# Substitutions in an antibody Fv modelled against a Treponema Mrr-like domain

The target is a Treponema protein containing a restriction system Mrr-like N-terminal domain, and the sequence used may cover just one domain. The binding site spans a helical face and the neighbouring strands and loops.

Target sequence: MFTATKIETEVLKILNQIEFLEKEQTIEEIFQNREKNSAATPQMIKNALNGCIAKGFAAPTGDGNFKITEEGKKQI

Starting Fv: VH: EVKLVESGGGLVKLGGSLKLSCAASGFTFSKYSMSWVRQTPEKRLELVAAIIRKGGTTYYPDTVKGLFTISRDNAKNTLYLQMSRLKSEDTALYYCTRDFSIGDTFSFMDYWGQGTSVTVSS VL: DIVLTQSTSSLSASLGDRVTITCRASQDINYVLSWYQQRPDGTVKLLIYYTRRLQSGVPSRFSGSGSGTDYSLTITNLEQEDIATYFCQQGDSNSGITFGGGTKLEIK

Co-folded model of the target and the binder:
């Protein structure tokens, strides 16, 4: 059983939010919607997203887009 | 079933040219990026060219840049590799691959052909 | 270029064994690591992508793990059909695509 890190959880929450808002689920969109005062850079978000995918919390969907999985939703 | 069939390999002299083809079936060809990966006689695997699903963006390692040209014809479900000014180090088994890559994100090859052999001789 | 080192070039094991094949990257590749099986006839199949995601149709006795620079492929309950050479591959878009040197698995 895997557990999301703090930044992975932040990324998953944003993915869930922007999916609900029907926005593009790209690294750039995740970055634009980060929490106020977040120190996360686009590279830190990319790294966290890779970890999420490896753990089964997210999946690539095409054209630079990603989605949160049901297991990922359990982390937030 | 996804099927990739390479052709066009053979014996070619130093400095010569050769064009490889890969016939694709069992999937919507235009939705996938494609690559050529070669295996040298020493059994090392090397990416030699990649092309996005619409055919506009290509990638080459420095070793073949300006010498190899990857292209695709989505209407014919065919991938090509034009090789020019061939050197002995281009001797290899050339695989056609279907890539699961998305823009500038991680790329991996989810289906491979059987390969076509290229031998460059003096 | 990111260099992938598979420190074991050849490995012998018995049917039913558990084997682990390693892949070390010259820098952090942050889970962007795949494993391929090449059978003696030259047939190549994707086994694992993103470190541990199992490709459809691959038996569950194959698994992957790792992070940072250190990654591994584990095969349990080794079968005759697992005679093959195993290659790791990293695919970070900023660093290009490179492959490990391969690990040949033989059944003794």
């Amino acid at each position: 059983m895997f557990t999301a890190t703090k930044i992975e959880t932040e990324v998953l929450k944003i993915l869930n939010q922007i999916e609900f808002l029907e926005k593009e689920q790209t690294i750039e969109e995740i970055f634009q919607n980060r929490e106020k005062n977040s120190a996360a850079t686009p590279q830190m978000i990319k790294n966290a997203l890779n970890g999420c995918i490896a753990k089964g919390f997210a999946a690539p969907t095409g054209d630079g887009n990603f989605k949160i999985t049901e297991e990922g939703k359990k982390q937030i | 079933e996804v099927k990739l069939v390479e052709s066009g390999g053979g014996l070619v002299k130093l400095g010569g040219s050769l064009k490889l083809s890969c016939a694709a079936s069992g999937f919507t060809f235009s939705k996938y990026s494609m690559s050529w990966v070669r295996q040298t006689p020493e059994k090392r695997l090397e990416l030699v060219a990649a092309i996005i699903r619409k055919g506009g963006t290509t990638y080459y390692p420095d070793t073949v840049k300006g010498l190899f040209t990857i292209s695709r014809d989505n209407a014919k479900n065919t991938l090509y590799l034009q090789m020019s000014r061939l050197k002995s180090e281009d001797t290899a088994l050339y695989y056609c691959t279907r890539d699961f890559s998305i823009g500038d994100t991680f790329s991996f090859m989810d289906y491979w052909g059987q390969g076509t052999s290229v031998t460059v001789s003096s | 270029d990111i260099v992938l080192t598979q420190s074991t070039s050849s490995l012998s094991a018995s049917l039913g064994d558990r084997v682990t094949i390693t892949c070390r990257a010259s820098q952090d590749i942050n889970y962007v690591l795949s494993w391929y099986q090449q059978r003696p006839d030259g047939t190549v199949k994707l086994l694992i992508y993103y470190t541990r995601r199992l490709q459809s149709g691959v038996p569950s006795r194959f698994s992957g793990s790792g992070s940072g620079t250190d990654y591994s492929l584990t095969i349990t309950n080794l079968e005759q059909e697992d005679i093959a050479t195993y290659f790791c591959q990293q695919g970070d878009s900023n660093s290009g695509i490179t492959f490990g040197g391969g690990t040949k698995l033989e059944i003794k």

Numbering is sequential along each chain, not by an antibody scheme. All structures and changes in binding described here are predictions, not measurements.

Initially, the light chain meets the target helix from Lys46 to Ala54, while the heavy chain reaches target Pro60 and Asp63. Each mutant is built on, and compared with, the current lead.

1. Heavy-chain Phe100Trp with light-chain Asn30Phe strengthens the modelled interaction. In CDR-H3, the larger indole extends packing from target Pro60 to Thr61 and Gly62, where exposed backbone plausibly suits a flat ring. In CDR-L1, Phe30 gives up hydrogen bonds to target Asn47 but still packs there. Both are carried forward, their separate contributions unknown.

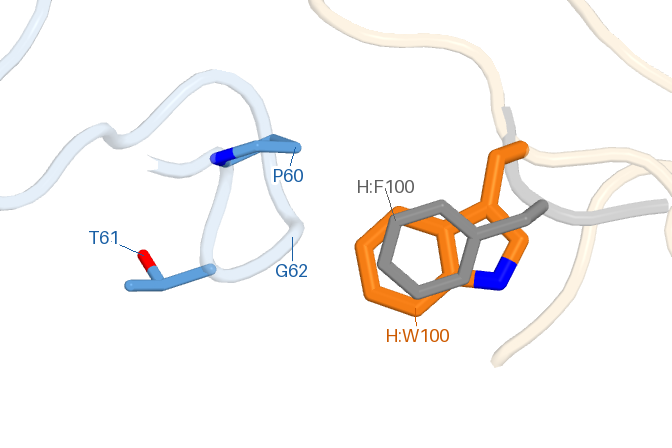
Heavy-chain Phe100Trp beside target Pro60, Thr61 and Gly62, with the old side chain gray, the new one orange and target residues blue. Here and below, any dashes link polar atoms that lie close in one sampled model; a bond that most other predictions lack is treated as absent in the text.

2. With heavy-chain Ile102Leu and light-chain Asp92Phe, the modelled interaction gets weaker. Leu102 keeps target Phe66 but leaves Pro60. In CDR-L3, Phe92 trades a salt bridge with target Lys46 for glancing contacts, and may be poorly suited to these polar surroundings.

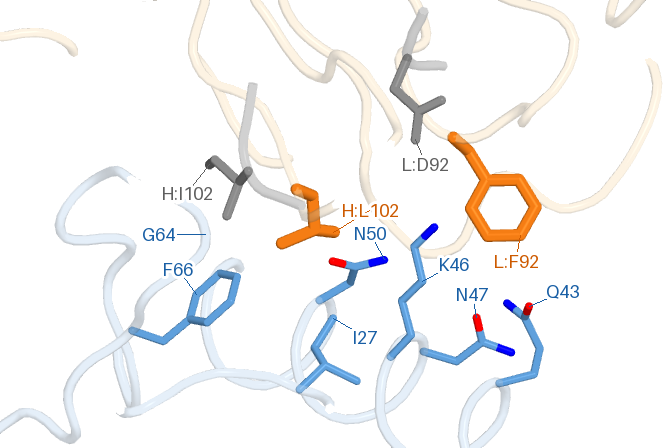
Heavy-chain Ile102Leu and light-chain Asp92Phe, with target Lys46, Asn47 and Phe66.

3. Heavy-chain Thr105Val and light-chain Arg52Tyr leave predicted binding about the same. Position 105 only grazes target Lys46 either way. In CDR-L2, Tyr52 still packs against target Phe2 and Ala54 but lacks arginine's hydrogen bonds to the backbone. The pose shifts and breaks the salt bridge from heavy-chain Arg53 to target Asp63, while light-chain Tyr50 gains a hydrogen bond to target Asn50. The lead is unchanged.

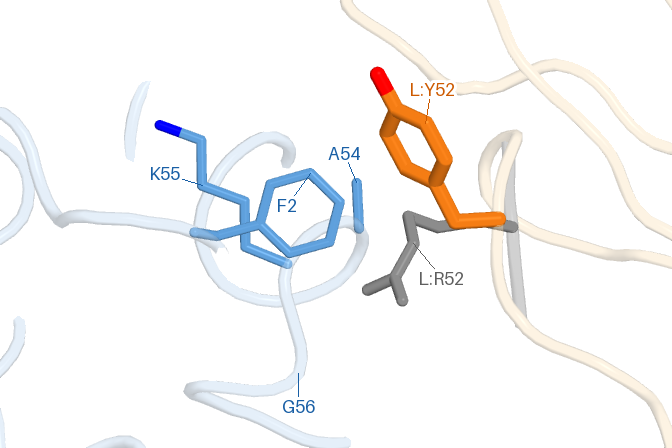
Light-chain Arg52Tyr near target Phe2, Ala54 and Lys55.

4. Light-chain Phe30Asp plus Tyr50Leu gives a weaker modelled interaction. The short, charged Asp30 hardly reaches target Asn47, although Leu50 retains packing on target Asn50 and Ile53 and adds Ala54. The Fv shifts, costing heavy-chain Arg53 its hold on target Asp63. Removing two aromatic rings may unseat the light chain.

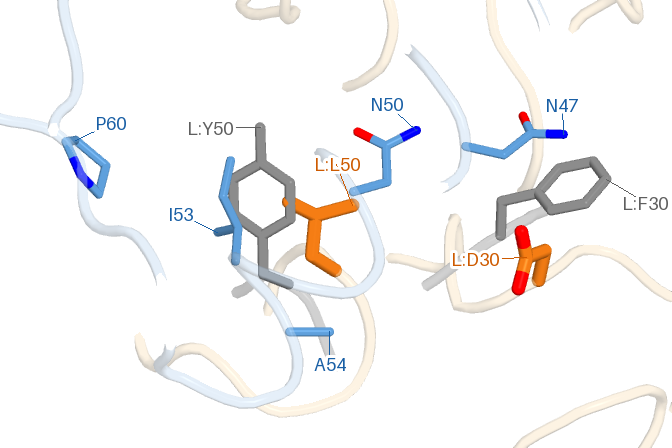
Light-chain Tyr50Leu and Phe30Asp, with target Asn47, Asn50, Ile53 and Ala54.

5. Heavy-chain Asp99Leu and Ser101Thr make the modelled interaction stronger. Neither CDR-H3 position had a steady contact before. Thr101 now hydrogen-bonds to target Asp63 through side chain and backbone, and to the Gly64 backbone, while Leu99 only brushes Asp63. Heavy-chain Tyr32 and Ser33 also engage Asp63. Removing a nearby negative charge may help donors gather around this carboxylate. The mutant becomes the current lead.

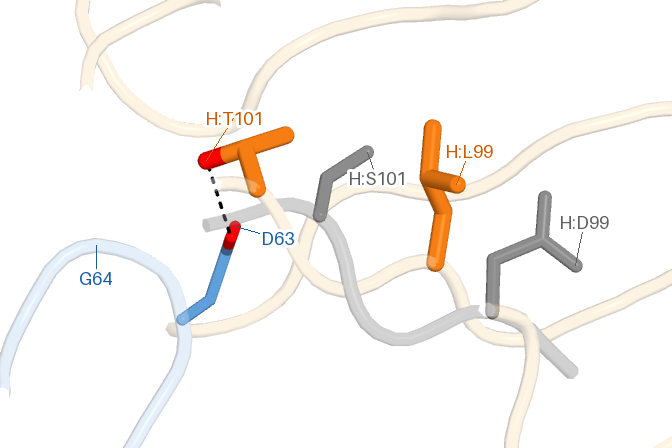
Heavy-chain Ser101Thr and Asp99Leu beside target Asp63 and Gly64.

6. Combining heavy-chain Tyr32Lys with light-chain Arg52Gly weakens predicted binding. In CDR-H1, Lys32 exchanges packing on target Asp63 for a hydrogen bond to the Gly62 backbone. Gly52, lacking a side chain, loses target Phe2 and Ala54. Since tyrosine was tolerated there, the lost bulk may matter more than the lost charge.

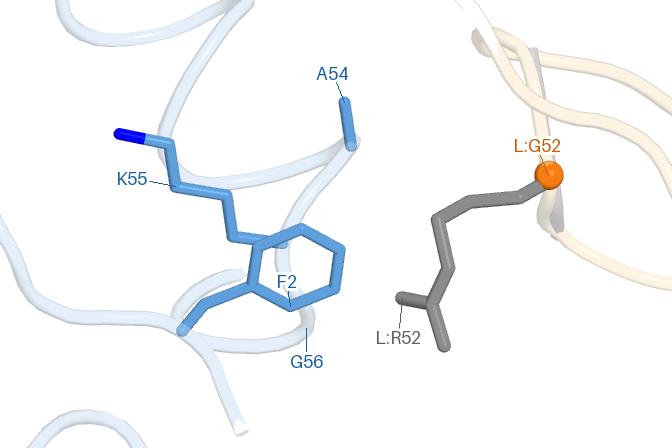
Light-chain Arg52Gly near target Phe2, Ala54 and Lys55.

7. For heavy-chain Trp100Gln with Ile102Leu, the modelled interaction is weaker. The indole covered target Pro60 through Asp63, whereas glutamine merely skims Gly62. Leu102 swaps target Ile27 for Leu49 and keeps Phe66. Heavy-chain Tyr32 and Ser33 lose Asp63, suggesting that the ring may help position its neighbours.

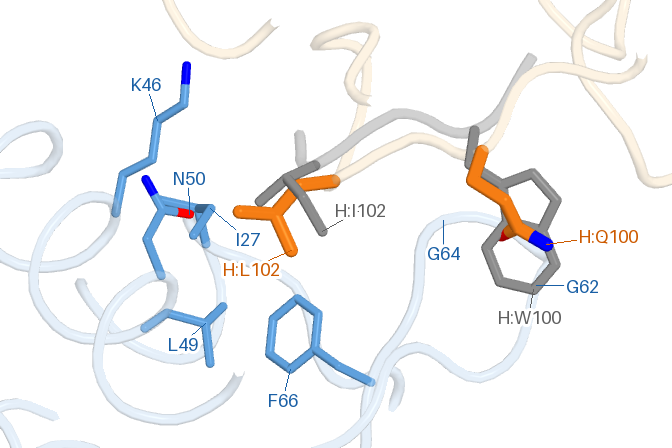
Heavy-chain Ile102Leu and Trp100Gln, with target Ile27, Leu49, Gly62 and Phe66.

8. Heavy-chain Ile102Pro and light-chain Tyr31His weaken the modelled interaction sharply. His31 preserves packing on target Gly51 and Ala54. Pro102 keeps target Phe66 but trades Ile27 for Pro60, and heavy-chain Tyr32 and Ser33 lose Asp63. Proline's constrained backbone may distort CDR-H3, though the histidine could also contribute.

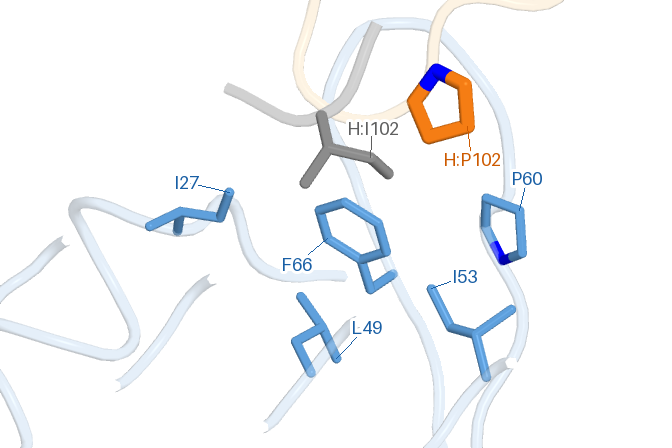
Heavy-chain Ile102Pro among target Ile27, Pro60 and Phe66.

9. Heavy-chain Thr105Ser with light-chain Val32Ile and Arg52Gln has little effect on predicted binding. Ser105 keeps the hydroxyl that bonds to target Lys46, and Ile32 packs on target Asn50 as valine did. Gln52 loses target Phe2 but holds Ala54, including the backbone hydrogen bond. The chemistry is largely conserved, and the lead stands.

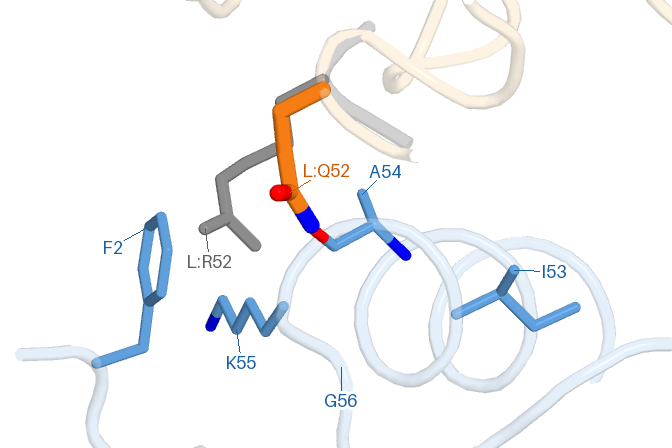
Light-chain Arg52Gln with target Phe2 and Ala54.

10. Heavy-chain Ser33Arg with light-chain Val32Tyr and Tyr50His gives a far weaker modelled interaction. No reliable binding arrangement emerges, so the new contacts are unknown. Previously, Ser33 hydrogen-bonded to target Asp63, and both light-chain residues packed on target Asn50. Crowding by the larger arginine or tyrosine is possible but unproven.

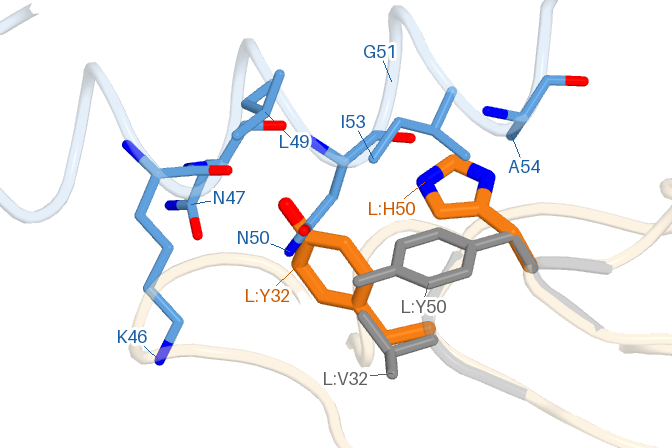
Light-chain Tyr50His and Val32Tyr, laid onto the earlier design's pose, near target Asn50 and Ile53.

11. Heavy-chain Trp100Tyr with light-chain Phe30Ser and Arg53Ile leaves the modelled interaction essentially unchanged. Tyr100 covers target Pro60, Gly62 and Asp63, so another large ring appears to serve. Ser30 makes only slight contact, and Ile53 cannot reproduce arginine's hydrogen bonds to the backbone of target Ile53 and Ala58. The contacts do not explain why these losses cost so little. The lead is retained.

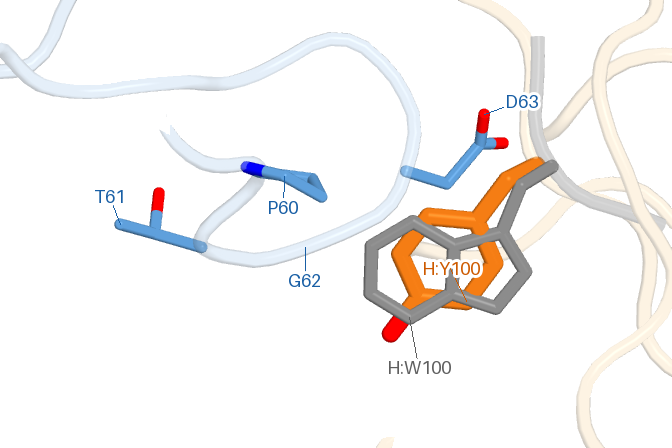
Heavy-chain Trp100Tyr against target Pro60 through Asp63.

12. With heavy-chain Ile102Gln and Thr105Pro, predicted binding weakens greatly. Gln102 leaves the hydrophobic target residues Ile27 and Phe66 for Gly62, and Pro105 loses target Lys46. The pose moves, and heavy-chain Tyr32 and Ser33 release Asp63. Both the loss of a nonpolar anchor and a stiffened loop are plausible causes.

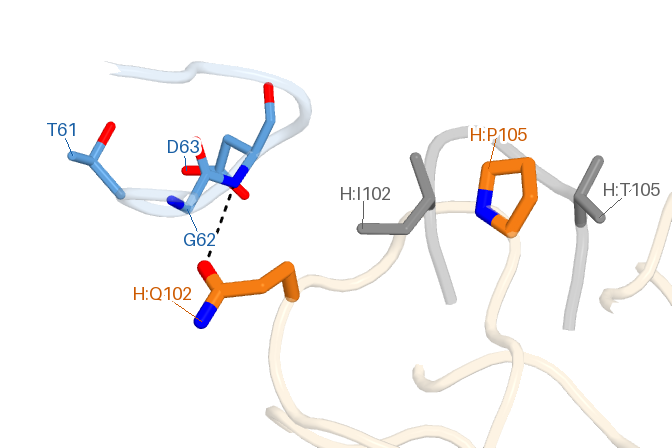
Heavy-chain Ile102Gln and Thr105Pro, with the old binder laid onto the new pose, near target Thr61, Gly62 and Asp63.

13. Heavy-chain Ile102Leu and Ser107Thr with light-chain Val32Leu yield a stronger modelled interaction. Leu102 retains target Ile27 and Phe66 and adds Lys46 and Leu49, apparently filling this largely nonpolar patch more fully. Position 107 has no steady target contact before or after, and Leu32 loosens contact with target Asn50. Ile102Leu also appeared in two weaker mutants, so its effect may depend on its partners. All three substitutions enter the current lead.

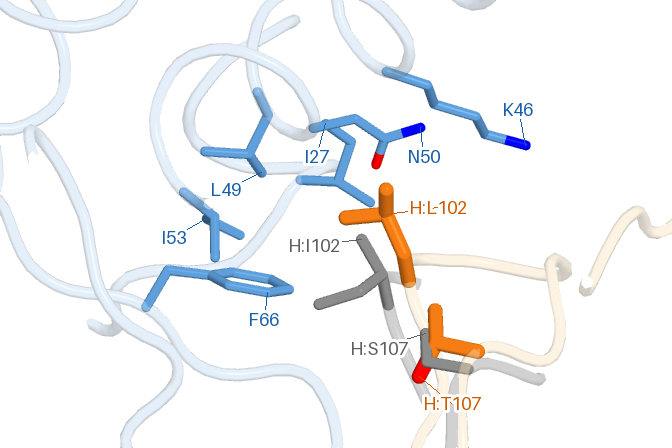
Heavy-chain Ile102Leu and Ser107Thr, with target Ile27, Lys46, Leu49 and Phe66.

14. Heavy-chain Thr105Glu and light-chain Arg53Gln make no appreciable difference to predicted binding. Position 105 moves its hydrogen bond from target Lys46 to Gln43. Gln53 still donates to the target backbone, at Ile53 and Ala54 instead of Ile53 and Ala58. These exchanges seem roughly even, and neither is adopted.

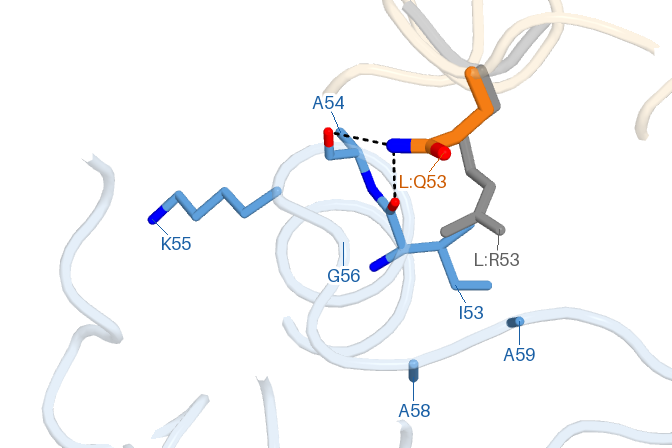
Light-chain Arg53Gln beside target Ile53, Ala54 and Ala58.

15. Light-chain Thr51Leu with Arg53Ile weakens the modelled interaction. Leu51 packs more closely on target Ala54, but the isoleucine forfeits arginine's hydrogen bonds, and light-chain Tyr49 loses target Pro60. Arg53Ile was tolerated in mutant 11, so Leu51 or the combination may be responsible.

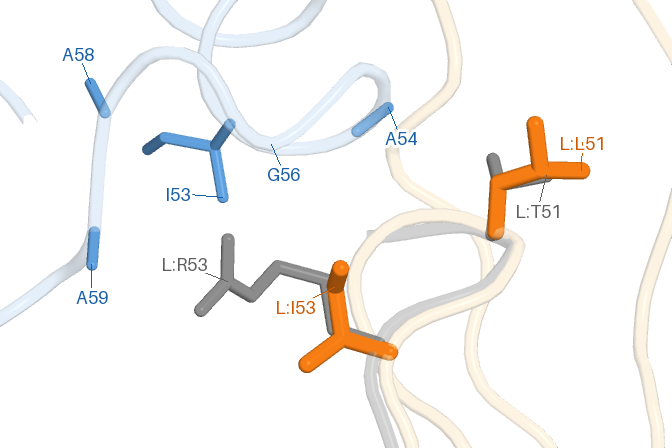
Light-chain Arg53Ile and Thr51Leu, with target Ile53, Ala54 and Ala58.

16. After light-chain Arg52Tyr and Arg53Val, the modelled interaction holds about steady. Tyr52 preserves packing on target Phe2 and Ala54, while Val53 makes little contact. Both arginines' hydrogen bonds to the target backbone disappear, suggesting that they add little net strength. The lead stays in place.

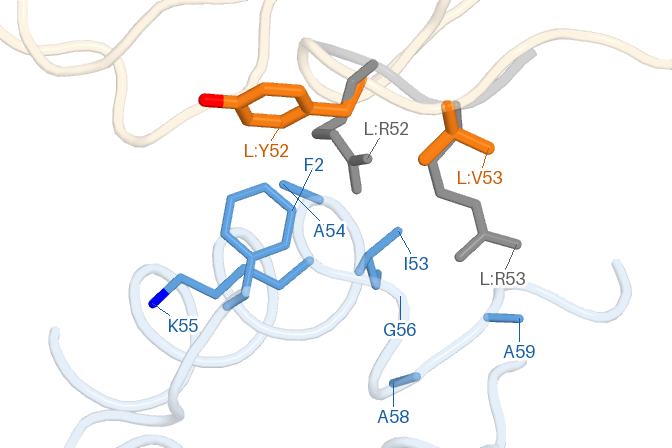
Light-chain Arg52Tyr and Arg53Val, with target Phe2, Ile53, Ala54 and Ala58.

17. Heavy-chain Leu99Phe with light-chain Phe30Asp and Leu32Ile makes the modelled interaction much weaker. Phe99, like leucine, only brushes target Asp63. Asp30 keeps target Asn47 and Asn50, and Ile32 packs on Asn50. These local contacts do not explain the drop, but heavy-chain Asp104 loses its salt bridge to target Lys46, and light-chain Tyr31 loses target Asn50.

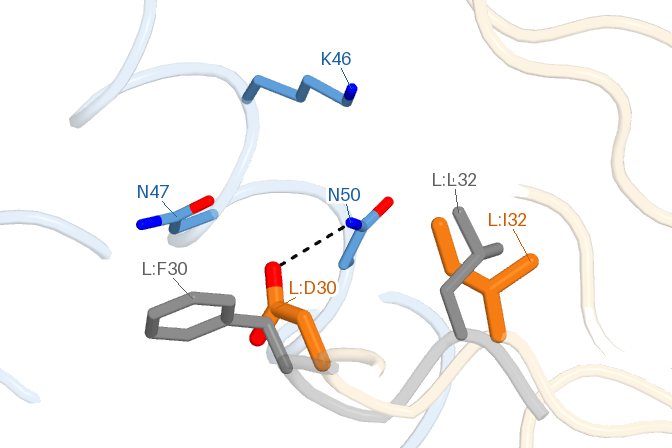
Light-chain Phe30Asp and Leu32Ile near target Lys46, Asn47 and Asn50.

Mutant 13 is the best design overall, with a confidently modelled interface and far stronger predicted binding than the starting Fv. It carries heavy-chain Asp99Leu, Phe100Trp, Ser101Thr, Ile102Leu and Ser107Thr, and light-chain Asn30Phe and Val32Leu.

Final Fv: VH: EVKLVESGGGLVKLGGSLKLSCAASGFTFSKYSMSWVRQTPEKRLELVAAIIRKGGTTYYPDTVKGLFTISRDNAKNTLYLQMSRLKSEDTALYYCTRLWTLGDTFTFMDYWGQGTSVTVSS VL: DIVLTQSTSSLSASLGDRVTITCRASQDIFYLLSWYQQRPDGTVKLLIYYTRRLQSGVPSRFSGSGSGTDYSLTITNLEQEDIATYFCQQGDSNSGITFGGGTKLEIK

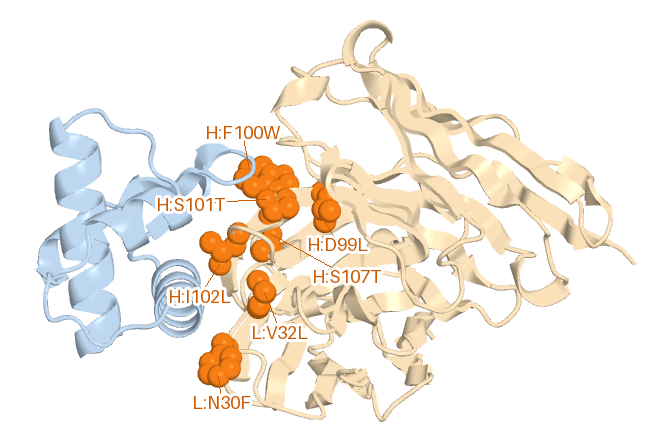
The final complex, with the target pale blue, the binder pale orange and side chains that differ from the start as orange spheres.

Because substitutions were always combined, preferences at single positions are inferences. In the heavy chain, the predictions favor a large aromatic at 100 over target Pro60 to Asp63, and a branched hydrophobic residue at 102 against target Ile27, Leu49 and Phe66. They also favor surrounding target Asp63 with heavy-chain Tyr32, Ser33, Arg53 and Thr101, alongside an uncharged Leu99, and pairing target Lys46 with heavy-chain Asp104.

In the light chain, the favored design lays aromatic rings at 30, 31 and 50 along the target helix from Asn47 to Ala54, although serine at 30 is tolerated in one combination. Light-chain 52 and 53 and heavy-chain 105 accept varied side chains.

The predictions disfavor combinations containing proline at heavy-chain 102 or 105, glutamine at heavy-chain 100 or 102, aspartate at light-chain 30 or glycine at light-chain 52. Above all, several of the weakest mutants loosen the contacts around target Asp63, which a binder is predicted to do best to preserve.